# Fitting a helical minibinder to a Stage 0 sporulation protein A homolog

A binder at this site had to cover exposed aromatic and sulfur-containing side chains while accommodating the hydroxyl groups and charges beside them. Burying nonpolar surface is generally favorable, but a polar group that loses its water needs a new partner. The target was the Stage 0 sporulation protein A homolog from Eubacteriales, possibly a single domain of it, and the binder was an 80-residue minibinder. All structures and binding outcomes described here were predicted by a model, not measured.

Target sequence: MGNRHSVLLVDEDNNICNYLNTILSMNNYDIIRAKDGSEAFMMITSYCPDIILLELSLPDMDGMRIIKSVREWSAIPIIVVSSRTHERDKIKALDLGADDYITKPFGNGELLARIRTALRHIRNSDGVNETAERGVFVCDDFVIDFDRRCLTVEGKAVHLTQNEYKIVALLAKYAGRVLTYEYIIKCIWGPKVESDNQILRVNMANIRHKIEKTPSTPKYIITEIGVGYRMIESPN

Starting binder: GERERLMRERRRLAREARGLYRQLLEMHQERREVAAASPPGDPDAERFYVRLDGDIAAVARELFGVLVRRLAVFDALDRL

The two are predicted to dock like this:
């Protein structure tokens, strides 16, 4: 039975950990617990968990330090689950390499869906989706072929500029994961481009106009307000 | 200077940690594969688990030591 994923919970709050243990156990996860950052490192090395749920406010260190340290040597999925709600903290965690950020309080369905999404993004050193490595990403009628550099929606070819294609391809490679505005801009235009996100917003508006039936209520590319964008992942 | 020395040590320890972690992942994968291919209670598989779990523990201890040294380097860099 190598199909049960193990989840490391890093949080000092026994009530939250007991609650999460109950929910995750009922959903066929094996649970490992750490009450602080030092114990988290020990549990990672001892058990090699499949995913980490990380509270940032820990008694011995800031959880941001754990993200930064782990990303120097591991691509293990990290979802931050924290009472810190400020957009600065969300952006910093994601930029340090967290795969997602969930604020407390959270819905159980949301948590479980994000865990499934993070686990589907298994496995290479840079976190690229396994579906993307097969050369094609599919979400309902949205199909992108990375080798041919072409996109179809409802079976019809969609013409994208070079930058529009690069943005869509980047989001599709990390489907389900929130990519911050700054990360996308750096990937497409390099690190020296203006920080006000306008070039990205204009490109995204054009992309949505081309791929969405109703651009104001997008189906494929979702805005995570104040944070970035996410490509919707669908069952294939 | 001291900062440059610490940054080199940080990078060296990061490379060491990556190698040890990859080794651990491979050993855990091998354990899962043998378990999936073996009937419950198979004496050959059980002997394999005993040896492999000992090796896993040794590599895990080494990796943890590297991570502790990395924390010390981070702390020293913060003081600069």
């Amino acid at each position: 039975m190598g199909n049960r994923h193990s989840v490391l919970l890093v949080d000092e709050d026994n009530n939250i950990c007991n609650y999460l243990n109950t929910i995750l156990s009922m959903n066929n996860y094996d649970i490992i617990r750490a009450k602080d950052g030092s114990e988290a490192f020990m549990m990672i090395t001892s058990y090699c968990p499949d995913i980490i749920l990380l509270e940032l406010s820990l008694p011995d260190m800031d959880g941001m330090r754990i993200i930064k340290s782990v990303r120097e040597w591991s691509a293990i999925p990290i979802i931050v689950v924290s009472s810190r709600t400020h957009e600065r903290d969300k952006i910093k965690a994601l930029d340090l390499g967290a795969d997602d950020y969930i604020t407390k309080p959270f819905g159980n369905g949301e948590l479980l869906a994000r865990i499934r999404t993070a686990l589907r993004h298994i496995r290479n050193s840079d976190g690229v989706n396994e579906t993307a490595e097969r050369g094609v990403f599919v979400c309902d009628d949205f199909v992108i072929d990375f080798d041919r550099r072409c996109l179809t929606v409802e079976g019809k070819a969609v013409h994208l500029t070079q930058n529009e294609y690069k943005i869509v391809a980047l989001l599709a490679k990390y489907a389900g994961r929130v990519l911050t505005y700054e990360y996308i801009i750096k990937c497409i235009w390099g690190p020296k481009v203006e920080s006000d996100n306008q070039i990205l917003r204009v490109n995204m508006a054009n992309i949505r106009h081309k791929i969405e039936k109703t651009p104001s209520t997008p189906k494929y590319i979702i805005t995570e307000i104040g944070v970035g964008y996410r490509m919707i992942e669908s069952p294939n | 200077g001291e900062r440059e020395r610490l940054m080199r040590e940080r990078r060296r320890l990061a490379r060491e940690a990556r190698g040890l972690y990859r080794q651990l992942l491979e050993m855990h994968q091998e354990r899962r594969e043998v378990a999936a291919a073996s009937p419950p209670g198979d004496p050959d598989a059980e002997r394999f688990y005993v040896r492999l779990d000992g090796d896993i523990a040794a590599v895990a201890r080494e990796l943890f030591g590297v991570l502790v040294r990395r924390l010390a380097v981070f702390d020293a860099l913060d003081r600069l």

At the start, binder helix 1 ran past the target's E72, W73 and C48, while helix 2 covered F41, M42 and T45 and reached R65, S69 and E72. Each mutant was made from the running best and compared with it.

## L52->V and L63->M

This mutant was predicted to bind more tightly and became the running best. Both positions lay in helix 2, where residue 52 made no lasting target contact as either leucine or valine. L63 had rested on the target's T45, and the longer, more flexible methionine reached W73 as well. The binder's Y21 also gained contact with C48, and its H28 hydrogen-bonded to the backbone of S46. Sulfur pairs well with aromatic rings, but this mutant alone could not separate the two substitutions.

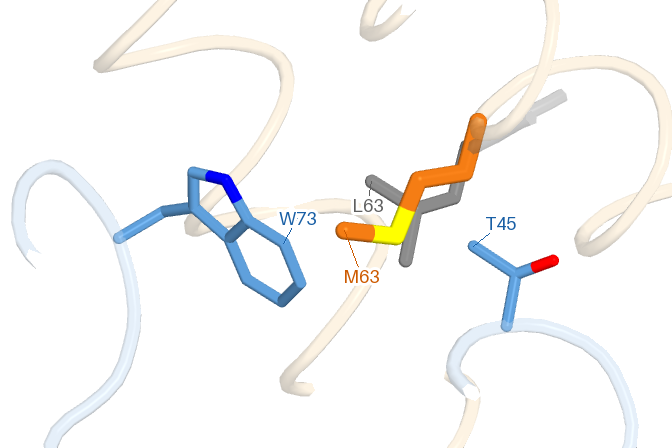
L63->M beside the target's T45 and W73, with the old side chain gray, the new one orange and target residues blue. The close-ups each come from a single predicted structure, whose polar contacts are dashed; the description keeps to bonds found in a majority of the models.

## L25->V and L71->A

The pair was predicted to be roughly neutral and was not kept. In helix 1, valine preserved the contact of L25 with the target's C48. In helix 2, alanine gave up the contact of L71 with F41 and only grazed R65. The binder's Y21 gained I44, while its F74 left S69 and E72. Either both leucines were dispensable or the changes offset each other.

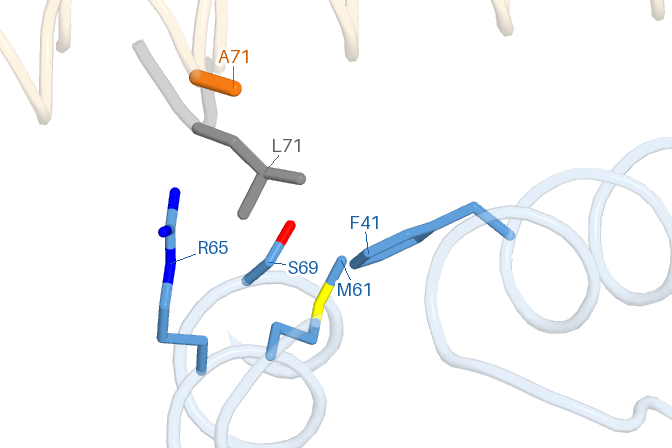
L71->A with the target's F41, M61, R65 and S69.

## L71->E

The modelled interface improved greatly, making this mutant the running best. Like leucine, glutamate lay against the target's F41, but it also formed a salt bridge with R65. The position bordered both an aromatic ring and a positive charge, so a short carbon stem ending in a carboxylate plausibly served both. Nearby, the binder's R70 took up contact with S69 as F74 lost it.

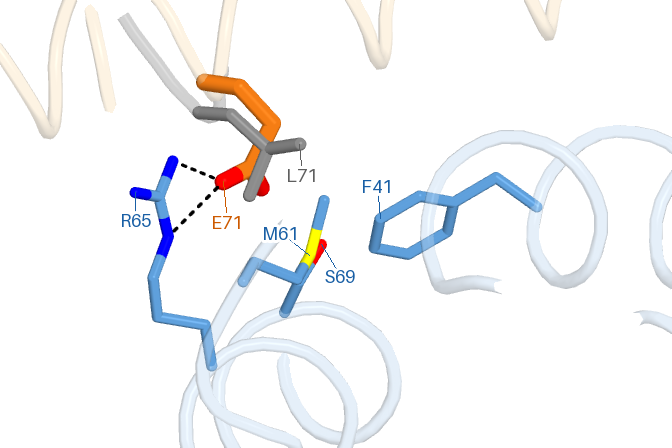
L71->E amid the target's F41, M61, R65 and S69.

## Y21->S and Q29->G

By the model, this mutant was far less likely to bind, and it was dropped. It could not be placed reliably on the target. In helix 1, Y21 had lain against the target's W73 and S74, whereas Q29 had no persistent contact. Losing the large ring was the likelier cause, although glycine could also have weakened the helix.

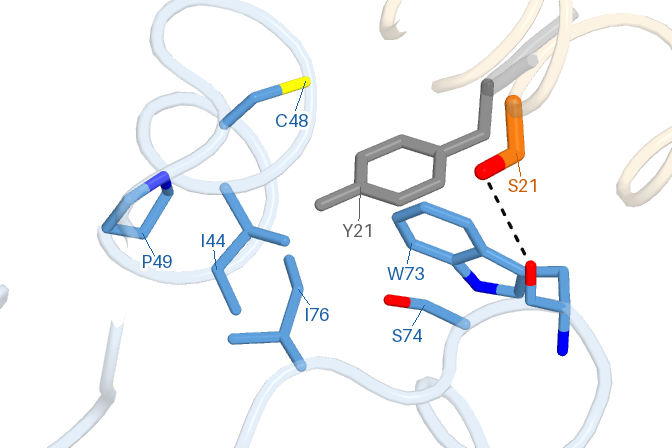
Y21->S with the target's I44, C48, P49, W73, S74 and I76.

## A14->G

Glycine was predicted to impair binding, so alanine stayed. The methyl group of A14, in helix 1, had sat against the target's E72, whereas glycine only brushed E72 and W73. The binder's R70 also lost S69. The cost may have combined poorer packing with the low helix propensity of glycine.

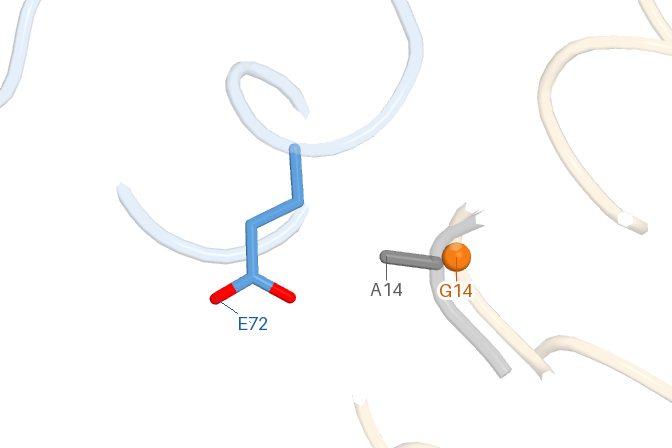
A14->G next to the target's E72.

## M63->L

Restoring leucine was predicted to be deleterious, and methionine was retained. Leucine still met the target's T45 but no longer reached W73. The binder's L24 and A60 also lost T45, and its L67 lost F41. With V52 unchanged, this mutant isolated the benefit of methionine, whose unbranched chain apparently let the surrounding residues settle more closely.

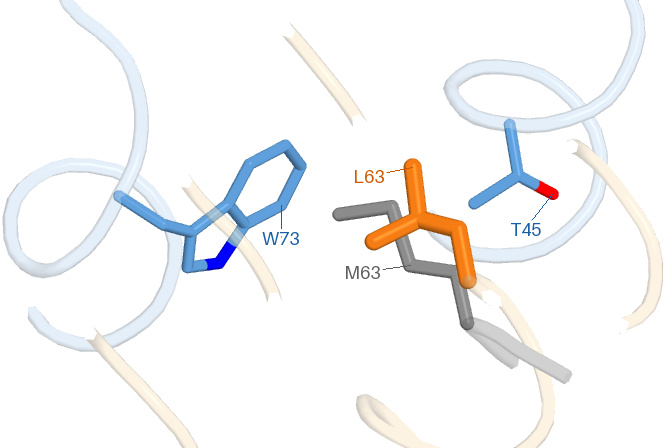
M63->L beside the target's T45 and W73.

## L67->G

The modelled interface deteriorated sharply, and the mutant was discarded. From helix 2, L67 had spanned the target's F41 and W73, while glycine held no stable contact. The binder shifted, with its F64 leaving F41 and M42 and its R70 leaving S69. Leucine seemed to anchor the helix between the aromatic rings, though added backbone flexibility may have contributed to the loss.

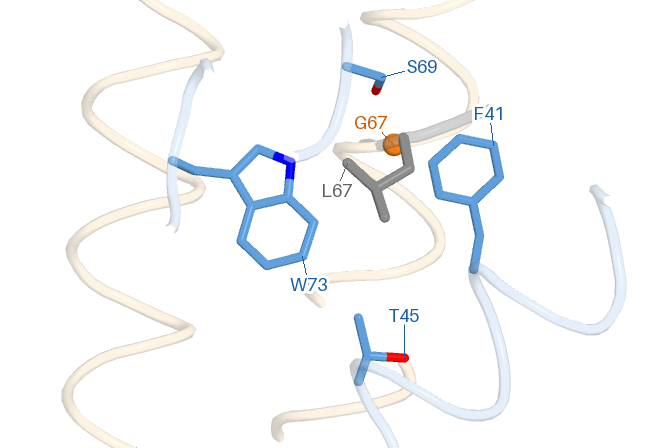
L67->G with the target's F41, T45, S69 and W73.

## M63->S, R70->E and F74->Y

This helix 2 mutant was predicted to bind more weakly and was set aside. Serine kept the target's T45 but lost W73. R70 had touched S69 and formed a salt bridge with E72, whereas glutamate put a negative charge beside that acid. Tyrosine extended the contact at position 74 from R65 to K68 and S69 and hydrogen-bonded to E72. The binder's E71 and D78 also gained contacts with R65. Repulsion and lost packing probably outweighed these gains, but their shares were unresolved.

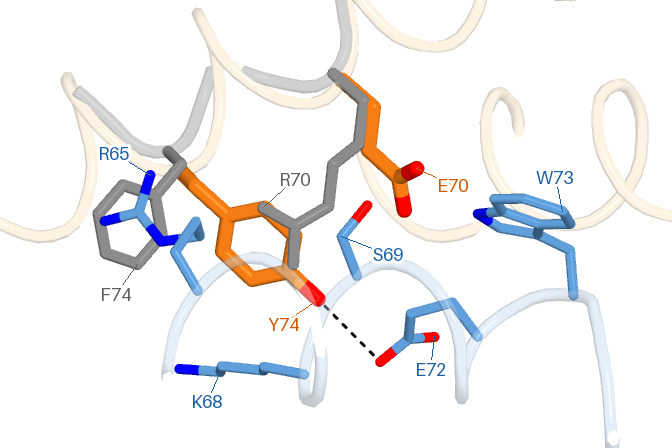
F74->Y and R70->E near the target's R65, K68, S69, E72 and W73.

## R10->N

Asparagine made the design less likely to bind, by the model, and was not adopted. R10, in helix 1, had formed a salt bridge with the target's E72 despite lying near the like-charged K68. The short, neutral asparagine scarcely reached E72, and the binder's R70 lost S69. The salt bridge appeared to be worth more than relief from repulsion.

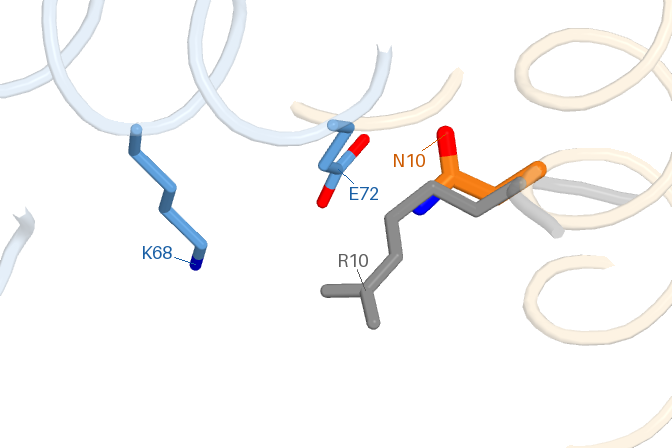
R10->N with the target's K68 and E72.

## R18->K, Y21->N and R32->K

Together these helix 1 substitutions were predicted to impair binding severely, and none was kept. The model found no dependable arrangement of the complex. R18 had hydrogen-bonded to the target's E72 backbone and leaned on W73, Y21 had covered W73 and S74, and R32 had made no regular contact. Both lysines preserved charge, so suspicion again fell on the loss of tyrosine, without that being isolated.

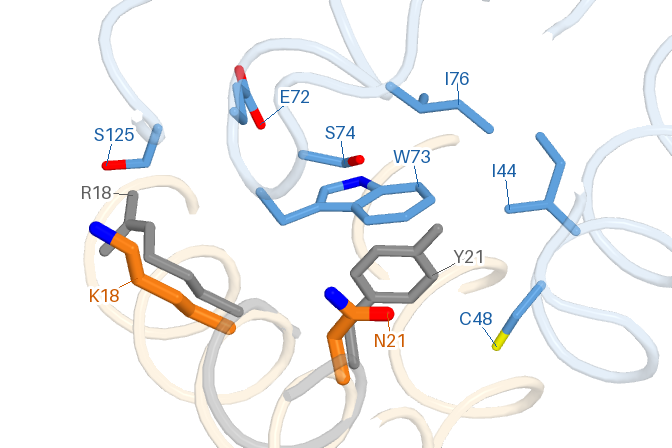
Y21->N and R18->K, laid onto the earlier design's pose, with the target's I44, C48, E72, W73, S74, I76 and S125.

## A60->V

Valine was predicted to be strongly deleterious, leaving the running best unchanged. Both side chains touched the target's T45 from helix 2. The binder's F64 lost F41 and its F74 gained S69, changes that hardly explained so large an effect. A beta-branched residue may have crowded a close approach to T45 or suited the helix poorly.

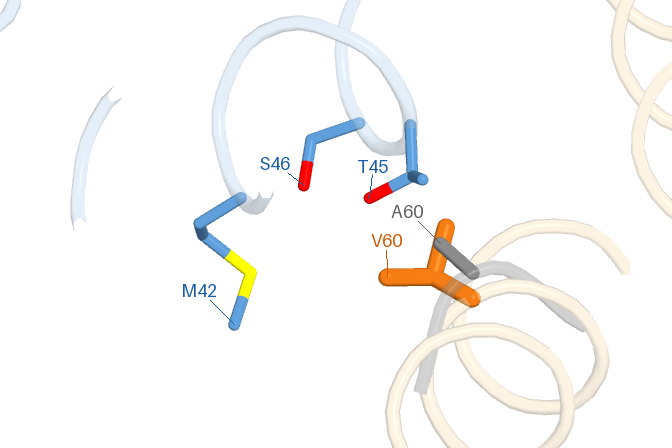
A60->V facing the target's M42, T45 and S46.

## R18->A

Predicted binding was essentially unchanged, and arginine remained in the running best. Alanine lost the hydrogen bond to the target's E72 backbone but still touched W73. That bond evidently added little, perhaps because water could replace it. This tolerance also made R18->K a less likely cause of the earlier loss.

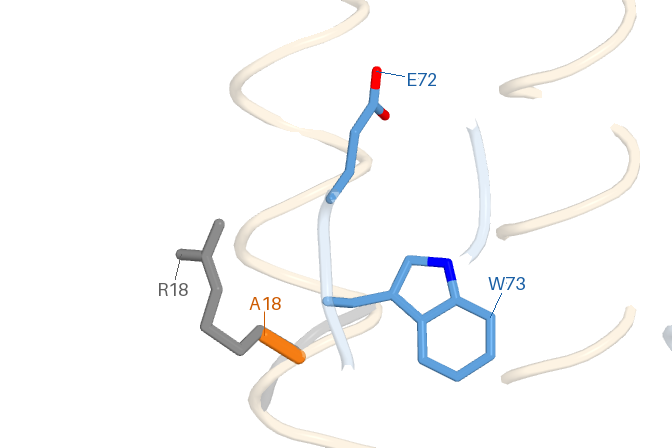
R18->A beside the target's E72 and W73.

## R70->Q

Glutamine was predicted to improve binding and was carried into the running best. It gave up the salt bridge with the target's E72 and instead lay against both S69 and E72. Along helix 2, E71 gained packing with R65, F74 regained S69, and D78 formed a salt bridge with R65. A smaller, neutral side chain may have let this stretch seat better, while R10 still paired with E72.

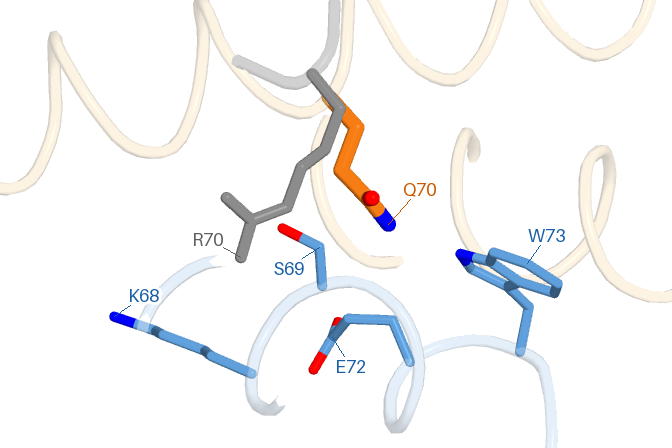
R70->Q with the target's K68, S69, E72 and W73.

## R10->K and F74->R

The model predicted weaker binding for this mutant, which was not retained. Lysine preserved the salt bridge to the target's E72. F74 had spread across R65, K68, S69 and E72. Arginine kept S69 and paired with E72, but brought positive charge close to K68. The binder's A14 lost E72, and its Q70 lost both S69 and E72. The contacts pointed toward position 74, although neither substitution was tested alone.

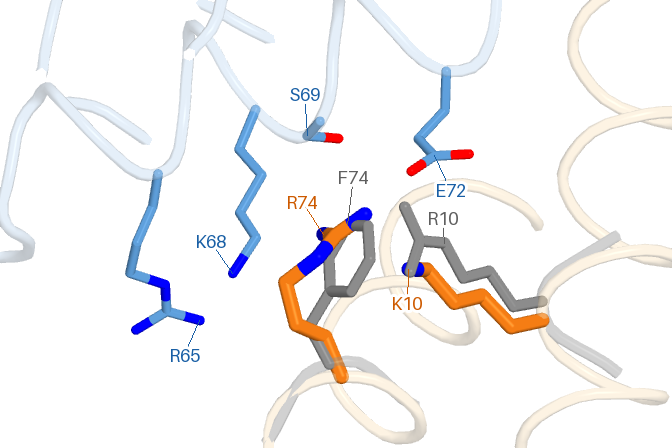
F74->R and R10->K near the target's R65, K68, S69 and E72.

## R10->K, F64->R and E71->L

This combination was predicted to be beneficial and became the running best. K10 again paired with the target's E72. In helix 2, F64 had covered F41 and M42, whereas arginine lay along M42 and T45 and hydrogen-bonded to T45 and S46. L71 still touched F41 and R65 but lacked glutamate's salt bridge to R65 and hydrogen bond to S69. The binder's Q70 now bonded to S69, its F74 left R65, and its D78 switched from R65 to K68.

Arginine seemed suited to position 64, offering a carbon stem to methionine and donor groups to the polar residues. No single substitution could be credited, however. Since glutamate had earlier been much preferred at position 71, the other changes may have compensated for its removal.

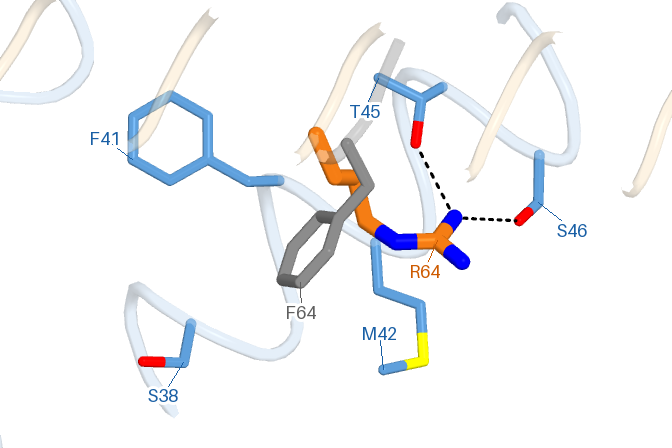
F64->R with the target's S38, F41, M42, T45 and S46.

## Q70->H

With histidine the modelled interface deteriorated, so glutamine stayed. H70 kept contact with the target's E72 but lost both the packing and the hydrogen bond with S69, and the binder's L67 lost F41. The rigid ring probably could not follow the path of the flexible amide.

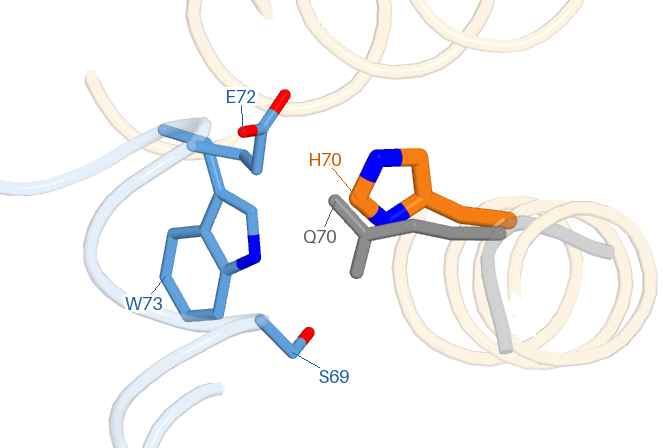
Q70->H beside the target's S69, E72 and W73.

## The resulting design

The best design overall came from the R10->K, F64->R and E71->L mutant. It differed from the start by R10->K, L52->V, L63->M, F64->R and R70->Q, with position 71 back at leucine. It was predicted to bind far more tightly than the starting binder, with a confidently modelled interface.

Final binder: GERERLMREKRRLAREARGLYRQLLEMHQERREVAAASPPGDPDAERFYVRVDGDIAAVAREMRGVLVRQLAVFDALDRL

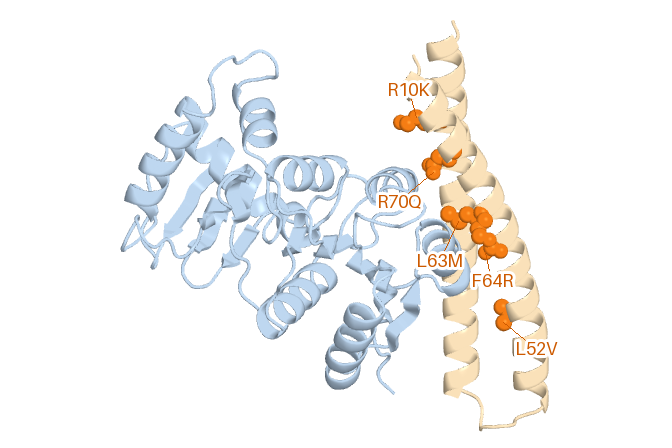
The whole final complex, with the target pale blue, the binder pale orange and side chains that differ from the start as orange spheres.

## What this target wants from a binder

The predictions favored a closely fitted nonpolar center over the target's F41, T45 and W73: leucine at binder position 67, methionine at 63 and a small alanine at 60. They also favored keeping Y21 across I44, C48, W73 and S74, although it was only ever replaced alongside other residues.

Around that center, the model preferred a long positive side chain at 10 and alanine at 14, both facing the target's E72, and glutamine at 70 beside S69. Glutamate at 71 was strongly favored when tested alone, but the best design carried leucine there, together with R64 bonding to T45 and S46. Phenylalanine at 74 and the acids D75 and D78 met the target's charged edge around R65 and K68, while position 18 tolerated losing its arginine.

The predictions argued against glycine at 14 or 67, valine at 60, histidine at 70 and a short neutral residue at 10. Less certainly, because these came in combinations, they disfavored small polar residues at 21, an acid at 70 beside E72 and a positive charge at 74 beside K68.